Biochemist: The target is tomato pathogenesis-related leaf protein 4, and the site is largely loops, bordered by strands and helices. Our binder is an antibody Fv.

Target: QNSPQDYLAVHNDARAQVGVGPMSWDANLASRAQNYANSRAGDCNLIHSGAGENLAKGGGDFTGRAAVQLWVSERPDYNYATNQCVGGKMCGHYTQVVWRNSVRLGCGRARCNNGWWFISCNYDPVGNWVGERPY

Starting binder: VH: EVQLVQSGAEVKKPGESLKISCKGSGYTSITFYIGWVRQMPGKGLEWMGMIFMHNSDTRYSPSFQGQVTISADKSITTAYLQWSSLKASDTAMYYCARSDPTVTKPVVDPWGQGTLVTVSS VL: DIVMTQTPLSSPVTLGQPASISCRSSQSLLNIYGIQLLSWLQQRPGQPPRLLIYKASNRFSGVPDRFSGSGAGTDFTLKISRVEAEDVGVYYCMQLLQRPLTFGGGTKVEIK

Here is the predicted structure of the unmutated complex.
């Protein structure tokens, strides 16, 4: 499953839990994300194409919801009081998901040559300003 | 297609208040930032702050925090810069510019035409 | 705050000759996505600034190919391969990595 609602529902649930307004779908961001995902299908490597981008890959039935749930699973690794990720862990996917001023979302998914799925989501405005809290 | 049009030049006395405007046209949404930039006569550019038009979230440069107020009326796609009490040292050209830190083009474009503010006794 | 230092302050240039402007930042402008968040602006006399280069090396729409940007990290360069009369003005670098956004002090390009 890979509908806009699959991505939006998980994003907006996480945002609501921290008092941040919902995102809406943007077809131009979705087109960019889809084109990028298609371009990575050959190697399926998680290489960023730009700022304001969350990437994921997975085997089997790797859905849009599963990708966003993976990013949201970083929530325990984010320390709001210090605005830092705990113990060198990654938390930047989560902070982008809940970034207050990122209000437009577009995502795409491509089947990789190895049978896995590659997912890219793009955010606008870009979040994760250095030294700033997401909310 | 997309433009920022600023209010006209102002001549003021010290102690007077002032509110200048930056109106956007050609936009289909308000999910962008407007920044304000000061240029004192014969000097370079100084970033004063920016506002996210969607929700009025505002960031100031430390040098301008408490010195000016940046605000917006999103219903008419307009950002404002205002002083409660002008000083002679506020004499400058003031520009607005859209900041659009998108995935592919982290740019500052377009710029307004500028508003010259002259403060003299 | 990220301090941006430009050199030279003034660059008088013979028409048709190259100009080179340097910008140094107090910290790396490379973000976690591998993007150099450095822009170059041109301000012609009596006009607002306009964007020339973003992401250190990408020409903005409508900018002639005689303008080129290069550099990474803390050291960046704007080059004009053959200066024309219309290139007279002040050039600024600007970082977009973190707020407050900051500018270099400017470099005046003029015809000698």
């Amino acid at each position: 499953q890979n509908s806009p609602q699959d991505y939006l529902a998980v994003h907006n649930d996480a945002r609501a839990q921290v008092g941040v307004g919902p995102m809406s779908w943007d077809a131009n961001l979705a087109s960019r994300a889809q084109n990028y995902a298609n371009s990575r299908a050959g190697d399926c490597n998680l290489i960023h194409s730009g700022a304001g981008e969350n990437l994921a890959k997975g085997g089997g039935d790797f859905t849009g919801r599963a990708a966003v749930q993976l990013w949201v699973s970083e929530r325990p690794d984010y320390n709001y009081a210090t605005n830092q990720c705990v113990g060198g862990k990654m938390c930047g996917h989560y902070t982008q998901v809940v970034w207050r001023n990122s209000v437009r979302l577009g995502c795409g998914r491509a089947r990789c040559n190895n049978g896995w799925w590659f997912i890219s989501c793009n955010y606008d405005p870009v979040g994760n300003w250095v030294g700033e809290r997401p909310y | 297609e997309v433009q920022l049009v600023q209010s006209g030049a102002e001549v003021k006395k010290p102690g007077e208040s002032l509110k200048i405007s930056c109106k956007g046209s050609g936009y289909t949404s308000i999910t962008f930032y407007i920044g304000w930039v000061r240029q004192m006569p014969g000097k370079g550019l100084e970033w004063m702050g920016m506002i996210f038009m969607h929700n009025s979230d505002t960031r100031y440069s430390p040098s301008f925090q408490g010195q000016v107020t940046i605000s917006a009326d999103k219903s008419i796609t307009t950002a404002y810069l205002q002083w409660s009490s002008l000083k002679a040292s506020d004499t400058a050209m003031y520009y607005c510019a859209r900041s659009d830190p998108t995935v592919t083009k982290p740019v500052v474009d377009p710029w307004g035409q500028g508003t010259l503010v002259t403060v003299s006794s | 705050d990220i301090v941006m230092t430009q050199t030279p302050l003034s660059s008088p240039v013979t028409l048709g000759q190259p100009a080179s402007i340097s910008c140094r930042s107090s910290q790396s402008l490379l973000n976690i996505y591998g993007i150099q968040l450095l822009s170059w602006l041109q301000q012609r006399p009596g006009q607002p600034p306009r964007l020339l280069i973003y992401k250190a090396s990408n020409r903005f729409s409508g900018v002639p190919d005689r303008f080129s940007g290069s550099g990474a990290g803390t050291d960046f360069t704007l080059k004009i391969s053959r200066v024309e009369a219309e290139d007279v003005g002040v050039y600024y670098c600007m970082q977009l990595l973190q707020r407050p956004l900051t500018f270099g002090g400017g470099t005046k390009v003029e015809i000698k």

Structural biologist: All structures and outcomes here are computed predictions, with no binding measurements behind them. H: and L: mark the binder's heavy and light chains, each numbered sequentially; unprefixed residues are the target's.

Biochemist: H:Phe52 rests against Asn101, Val103 and Pro125, H:Thr102 grazes Asp124 and Val126, and L:Leu97 meets Val130. Does H:Phe52Val/H:Thr102Ser/L:Leu97Ile strengthen the binder's hold?

Structural biologist: No, predicted binding gets weaker. L:Ile97 adds a backbone hydrogen bond to Val130, but H:Val52 loses contact, the pose shifts, and hydrogen bonds to Arg104 and Asn101 disappear. Valine may be too small to replace the ring.

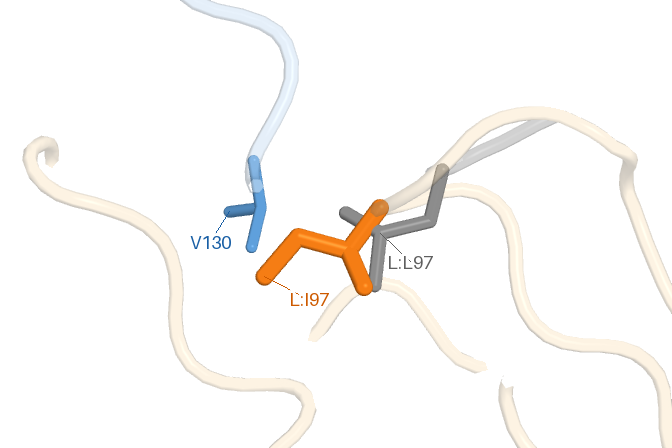
L:Leu97Ile beside Val130, with the old side chain gray, the new one orange and target residues blue. Throughout, dashed lines are the polar contacts of just the one model drawn; the text counts only contacts that most of the models share.

Biochemist: H:His54 brushes Val103, while L:Arg99 lies against Trp129 and salt-bridges Glu132. With H:Phe52Ser/H:His54Tyr/L:Arg99Lys, is binding tightened or loosened?

Structural biologist: Greatly loosened, by the look of the prediction. No reliable pose emerges, so I can only suspect the missing phenyl ring or the altered salt bridge.

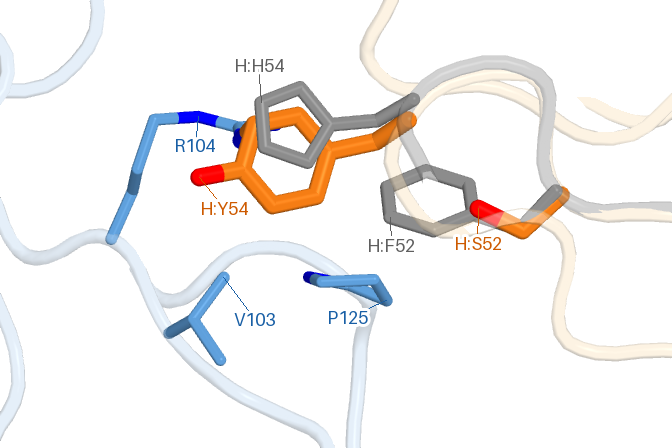
H:His54Tyr/H:Phe52Ser near Val103, Arg104 and Pro125, with the old binder overlaid on the new pose.

Biochemist: H:Pro101 touches Trp129, which L:Leu96 only skims. H:Val103 contacts Gly50, Ala51, Gly52 and Asn122, bonding backbone to backbone with Ala51. What's the outcome of H:Pro101Asn/H:Val103Arg/L:Leu96Ile?

Structural biologist: A predicted reduction in binding. H:Arg103 hydrogen-bonds to Ser49, Asn122 and the Arg32 backbone, and H:Asn101 moves onto Pro125 and Val126. Lost packing against Trp129 and the Gly50 loop may outweigh those gains.

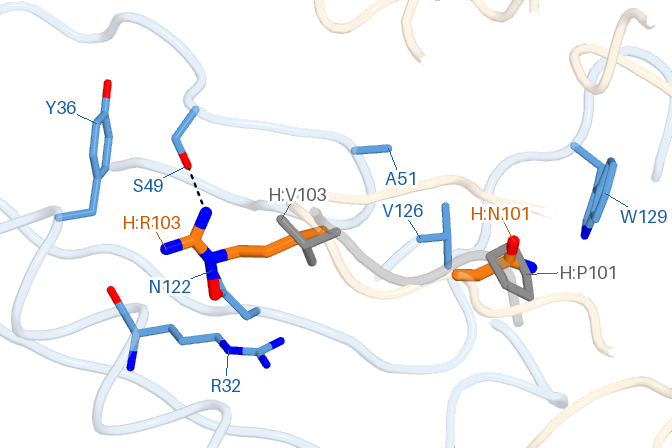
H:Val103Arg/H:Pro101Asn with Arg32, Ser49, Asn122 and Val126.

Biochemist: H:Pro106 has no lasting contact, and H:His54 just reaches Val103. Does H:His54Tyr/H:Pro106Phe leave binding unchanged?

Structural biologist: Yes, essentially unchanged, as modelled. H:Phe106 reaches Ala51 and Val126 while H:Tyr54 stays marginal, but H:Tyr33 leaves Pro125, perhaps cancelling any benefit.

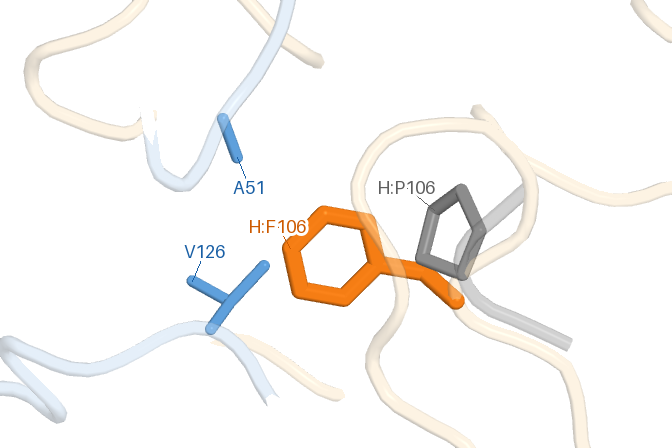
H:Pro106Phe beside Ala51 and Val126.

Biochemist: Returning to the proline on Trp129 and the valine on the Gly50 loop, could you check whether H:Pro101Asn/H:Val103Tyr makes a stronger partner than the incumbent?

Structural biologist: No, an equivalent one in the prediction. H:Tyr103 keeps the Ala51 bond and hydrogen-bonds to Ser49 and Glu53, possibly offsetting H:Asn101's faint contact with Trp129.

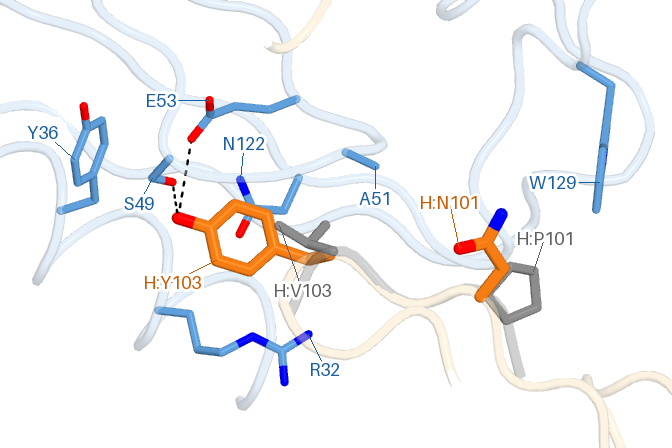
H:Val103Tyr/H:Pro101Asn with Ser49, Ala51, Glu53 and Trp129.

Biochemist: L:Tyr33 covers His48 and Gly50 through Gly52, and L:Arg99 holds Trp129 and Glu132. Should L:Tyr33Asn/L:Arg99Tyr be considered a gain-of-binding variant?

Structural biologist: No, it loses predicted binding heavily, with no trustworthy pose. Removing a ring and a salt bridge together plausibly loosens two anchors.

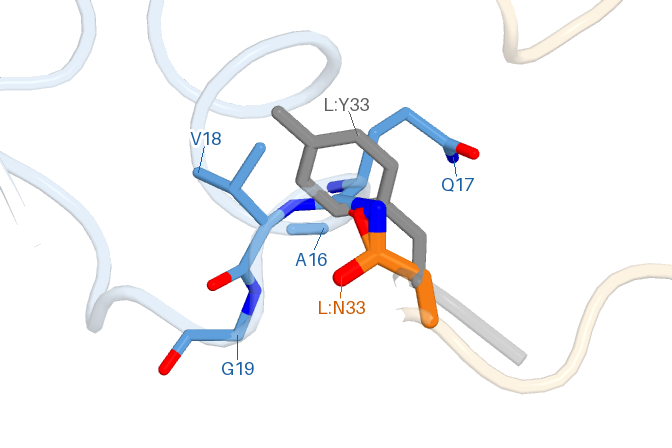
L:Tyr33Asn near Ala16, Gln17, Val18 and Gly19, with the old binder overlaid on the new pose.

Biochemist: H:Tyr33 and H:Asn55 hydrogen-bond to Asn101; the tyrosine also touches Pro125, and H:Pro101 touches Trp129. Does H:Tyr33Asn/H:Asn55His/H:Pro101Met strengthen the hold?

Structural biologist: No, computed binding gets far weaker. The placement is uncertain, so disrupted bonding around Asn101 is only a guess.

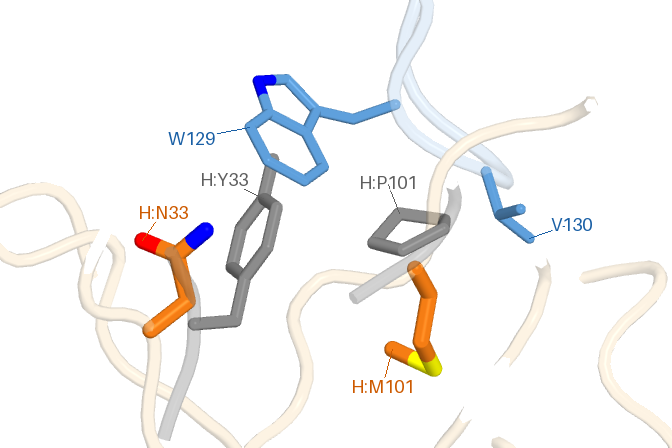
H:Pro101Met/H:Tyr33Asn near Trp129 and Val130, with the old binder overlaid on the new pose.

Biochemist: H:Asp100 sits near the like-charged Asp124, while H:Pro101 and L:Arg99 share Trp129. With H:Asp100Tyr/H:Pro101Leu/L:Arg99Tyr, is binding tightened or loosened?

Structural biologist: Sharply loosened, the prediction suggests, and the pose is unresolved. Any relief of repulsion may be swamped by losing the Glu132 salt bridge.

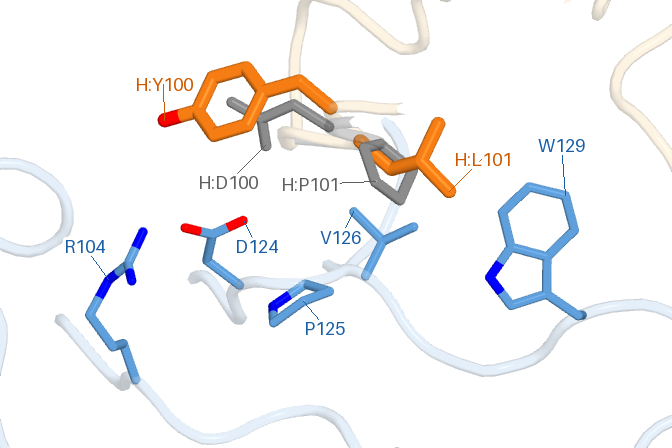
H:Pro101Leu/H:Asp100Tyr with Arg104, Asp124, Pro125 and Trp129.

Biochemist: What's the outcome of H:Phe52Lys/H:Pro101Met, replacing the ring on Pro125 and the proline on Trp129?

Structural biologist: A large predicted reduction, without a dependable pose. Every design lacking H:Phe52 has suffered, suggesting its flat hydrophobic face matters, though it never changes alone.

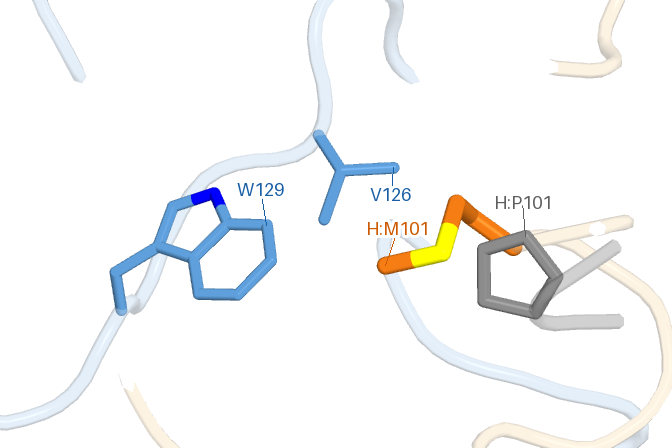
H:Pro101Met near Val126 and Trp129, with the old binder overlaid on the new pose.

Biochemist: Take the tyrosine by His48 and the arginine by Glu132 again. Does L:Tyr33Met/L:Arg99Trp leave binding unchanged?

Structural biologist: No, expected binding goes down steeply, and no convincing arrangement appears. Hydrophobic bulk apparently cannot stand in for this pair.

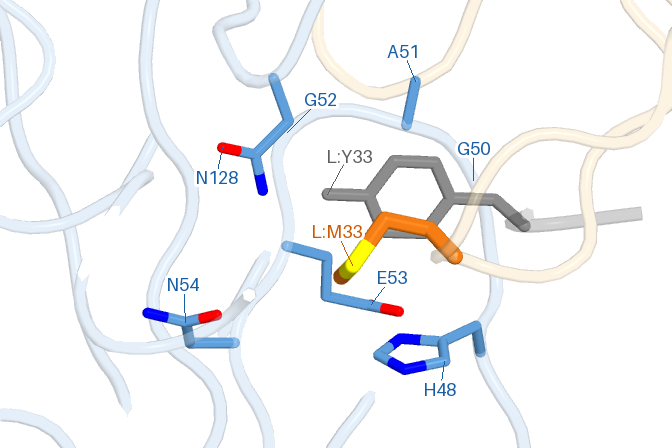
L:Tyr33Met with His48, Gly50, Ala51 and Gly52.

Biochemist: H:Asp100Glu/L:Arg99Ser lengthens the acid near Asp124 and replaces Glu132's partner. Could you check whether it beats the incumbent?

Structural biologist: It is a far weaker predicted partner, with no settled pose. It keeps the negative charge while giving up a salt bridge, a plausible cause.

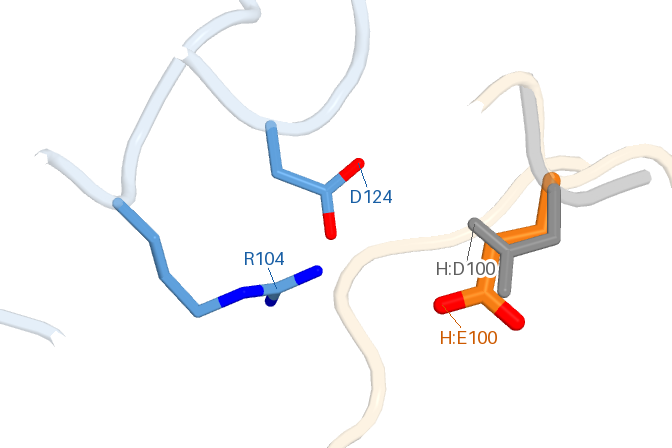
H:Asp100Glu beside Arg104 and Asp124.

Biochemist: With H:Val103 on the Gly50 loop and L:Leu96 skimming Trp129, should H:Val103Phe/L:Leu96Ile count as a gain?

Structural biologist: No, it loses a little modelled binding. H:Phe103 spreads onto Arg32, Ser49 and Glu53, and L:Ile96 remains peripheral. H:Pro101 slips off Trp129, which may cost more than the ring adds.

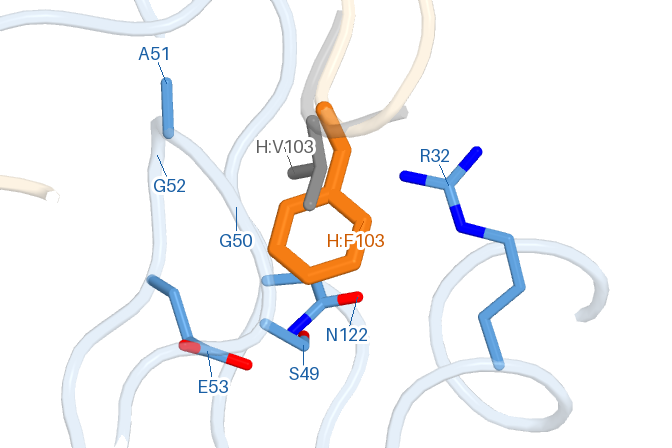
H:Val103Phe with Arg32, Ser49, Glu53 and Asn122.

Biochemist: H:Thr104 scarcely reaches Arg32, much as H:His54 does Val103. Does H:His54Tyr/H:Thr104Asp strengthen the hold?

Structural biologist: Yes, it slightly strengthens predicted binding and becomes the incumbent. H:Asp104 salt-bridges Arg32, and H:Tyr54 settles against Val103. Charge pairing and packing could both contribute.

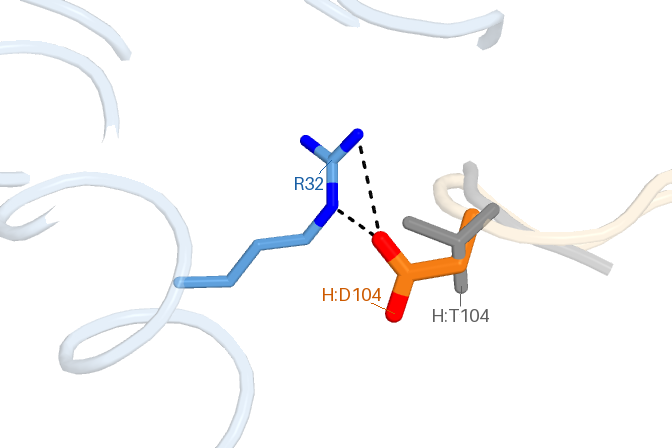
H:Thr104Asp beside Arg32.

Biochemist: On that background, H:Asn55 hydrogen-bonds to Asn101, and H:Thr102 grazes Ala51, Asp124 and Val126. With H:Asn55Asp/H:Thr102Ser, is binding tightened or loosened?

Structural biologist: Loosened, going by the prediction. H:Asp55 and H:Asp57 both salt-bridge Arg100, but position 55 abandons Asn101. The neutral amide's bond may be worth more than those charge pairs.

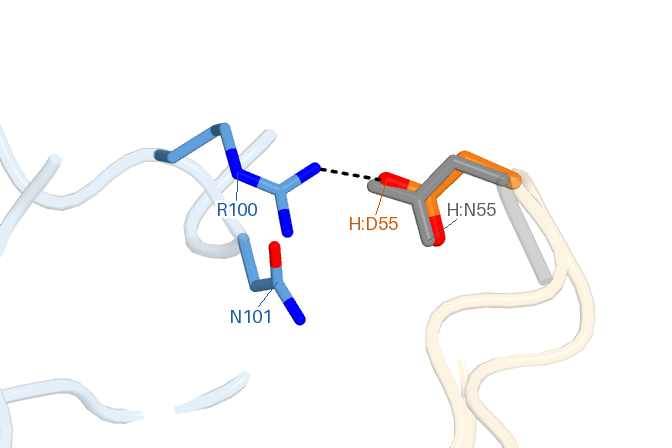
H:Asn55Asp beside Arg100 and Asn101.

Biochemist: H:Asp100 still faces Asp124, and H:Pro106 remains unengaged. What's the outcome of H:Asp100Lys/H:Pro106Phe?

Structural biologist: A predicted improvement, and both edits carry forward. H:Lys100 salt-bridges Asp124, which also gains a hydrogen bond from H:Thr31. H:Phe106 covers Val126 and Trp129 as H:Pro101 shifts to Pro125. Turning repulsion into attraction probably helps, although the ring may share the credit.

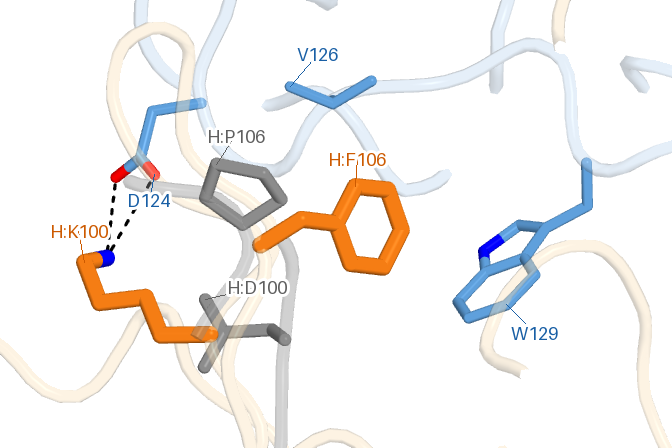
H:Asp100Lys/H:Pro106Phe with Asp124, Val126 and Trp129.

Biochemist: H:Pro101 now touches Pro125 and bonds to Val126's backbone; H:Val103 meets Arg32, Gly50, Ala51 and Asn122. Does H:Pro101Ser/H:Val103Arg leave binding unchanged?

Structural biologist: Yes, about unchanged as computed, so the incumbent stays. H:Arg103 salt-bridges Glu53 and H:Ser101 keeps the backbone bond, but H:Lys100 and H:Thr31 release Asp124. It looks like an even trade.

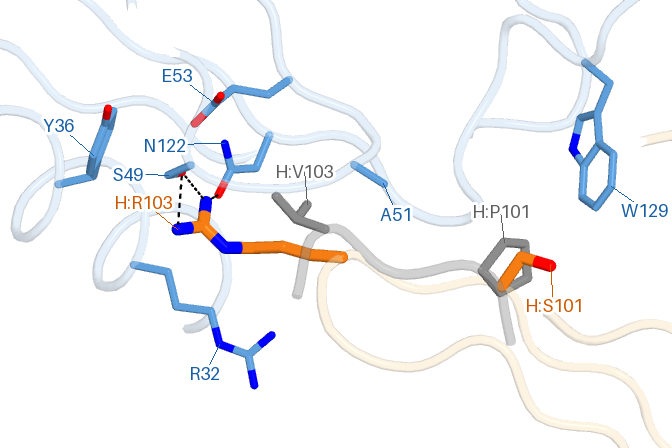
H:Val103Arg/H:Pro101Ser with Arg32, Ser49, Glu53 and Asn122.

Biochemist: H:Ser99 and H:Asp109 make no persistent contact, and H:Thr102 still only grazes the target. Could you check whether H:Ser99Leu/H:Thr102Ser/H:Asp109Glu makes a stronger partner?

Structural biologist: Yes, a stronger predicted partner, and the new incumbent. H:Leu99 nestles against Trp129, while H:Ser102 stays marginal and H:Glu109 unengaged. Hydrophobic cover for the indole is the likeliest explanation, though no design isolates it.

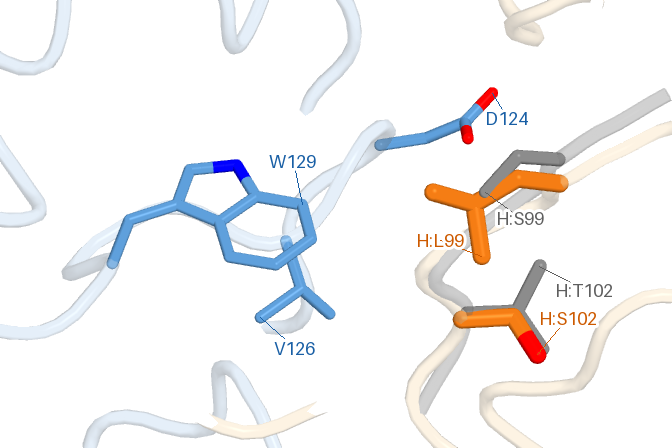
H:Thr102Ser/H:Ser99Leu with Asp124, Val126 and Trp129.

Biochemist: L:Ile35 touches Gly50, while L:Leu97 and L:Gln98 contact Val130. Should L:Ile35Asp/L:Leu97Tyr/L:Gln98Tyr be considered a gain?

Structural biologist: No, it loses predicted binding. Both tyrosines hold Val130, but L:Asp35 merely brushes Ala51, and H:Tyr33 and H:Pro101 leave Pro125. That lost nonpolar packing may be responsible.

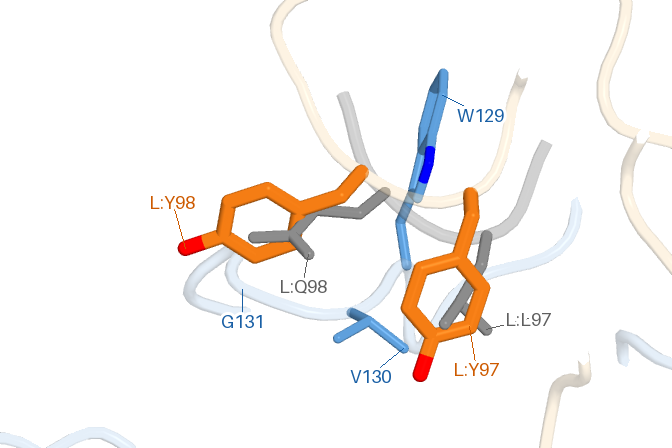
L:Gln98Tyr/L:Leu97Tyr with Trp129, Val130 and Gly131.

Biochemist: H:Arg59 salt-bridges Glu132; L:Tyr33 contacts His48, Ala51 and Gly52 and hydrogen-bonds to Asn128. Does H:Arg59His/L:Tyr33Phe strengthen the hold?

Structural biologist: No, modelled binding stays roughly where it was, and the incumbent stands. Both polar links vanish, but L:Phe33 meets His48 and His93, and new light-chain hydrogen bonds to Ser49 and Val130 may compensate.

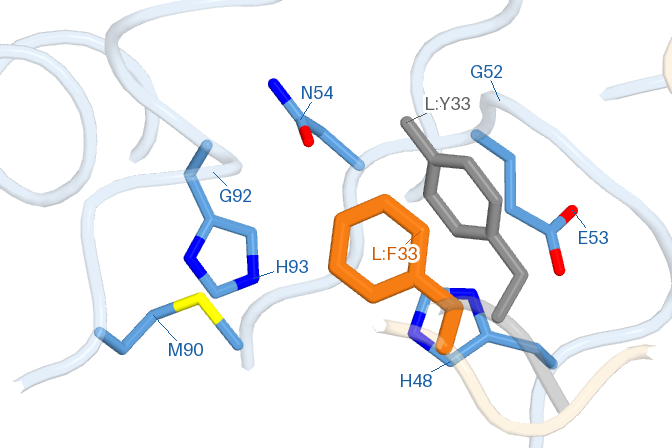
L:Tyr33Phe with His48, Gly52, Gly92 and His93.

Biochemist: Which design is best overall?

Structural biologist: The one carrying H:His54Tyr/H:Ser99Leu/H:Asp100Lys/H:Thr102Ser/H:Thr104Asp/H:Pro106Phe/H:Asp109Glu, with its light chain unchanged. It is predicted to bind far better than the start, through a confidently modelled interface.

Its sequence: VH: EVQLVQSGAEVKKPGESLKISCKGSGYTSITFYIGWVRQMPGKGLEWMGMIFMYNSDTRYSPSFQGQVTISADKSITTAYLQWSSLKASDTAMYYCARLKPSVDKFVVEPWGQGTLVTVSS VL: DIVMTQTPLSSPVTLGQPASISCRSSQSLLNIYGIQLLSWLQQRPGQPPRLLIYKASNRFSGVPDRFSGSGAGTDFTLKISRVEAEDVGVYYCMQLLQRPLTFGGGTKVEIK

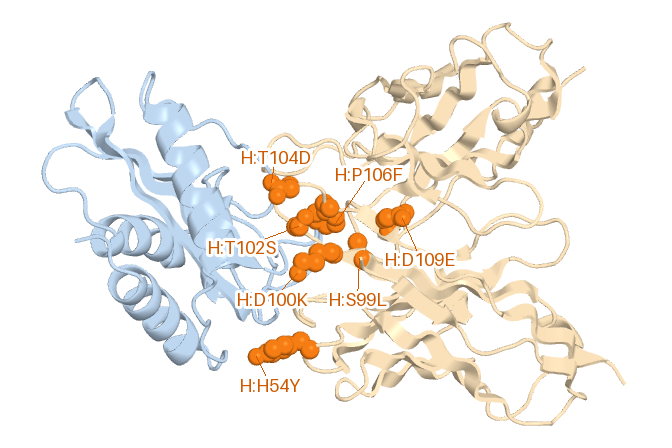
The whole final complex, target pale blue and binder pale orange, with side chains that differ from the start as orange spheres.

Biochemist: So what does this target want from a binder?

Structural biologist: The predictions favor a third heavy-chain loop that matches the target's charges, with H:Lys100 opposite Asp124 and H:Asp104 opposite Arg32, and lays hydrophobic H:Leu99 and H:Phe106 against Trp129. They favor keeping aromatic H:Phe52 on Pro125, neutral H:Asn55 at Asn101, a ring at light-chain position 33 by His48, and L:Arg99 across Trp129 and Glu132. Since edits always come in groups, these assignments are inferences.

They argue against replacing H:Phe52 or L:Arg99, even with lysine, and against acids at heavy-chain positions 55 and 100 or light-chain position 35. Designs that enlarge H:Val103 add contacts without improving predicted binding, so a compact valine appears sufficient there.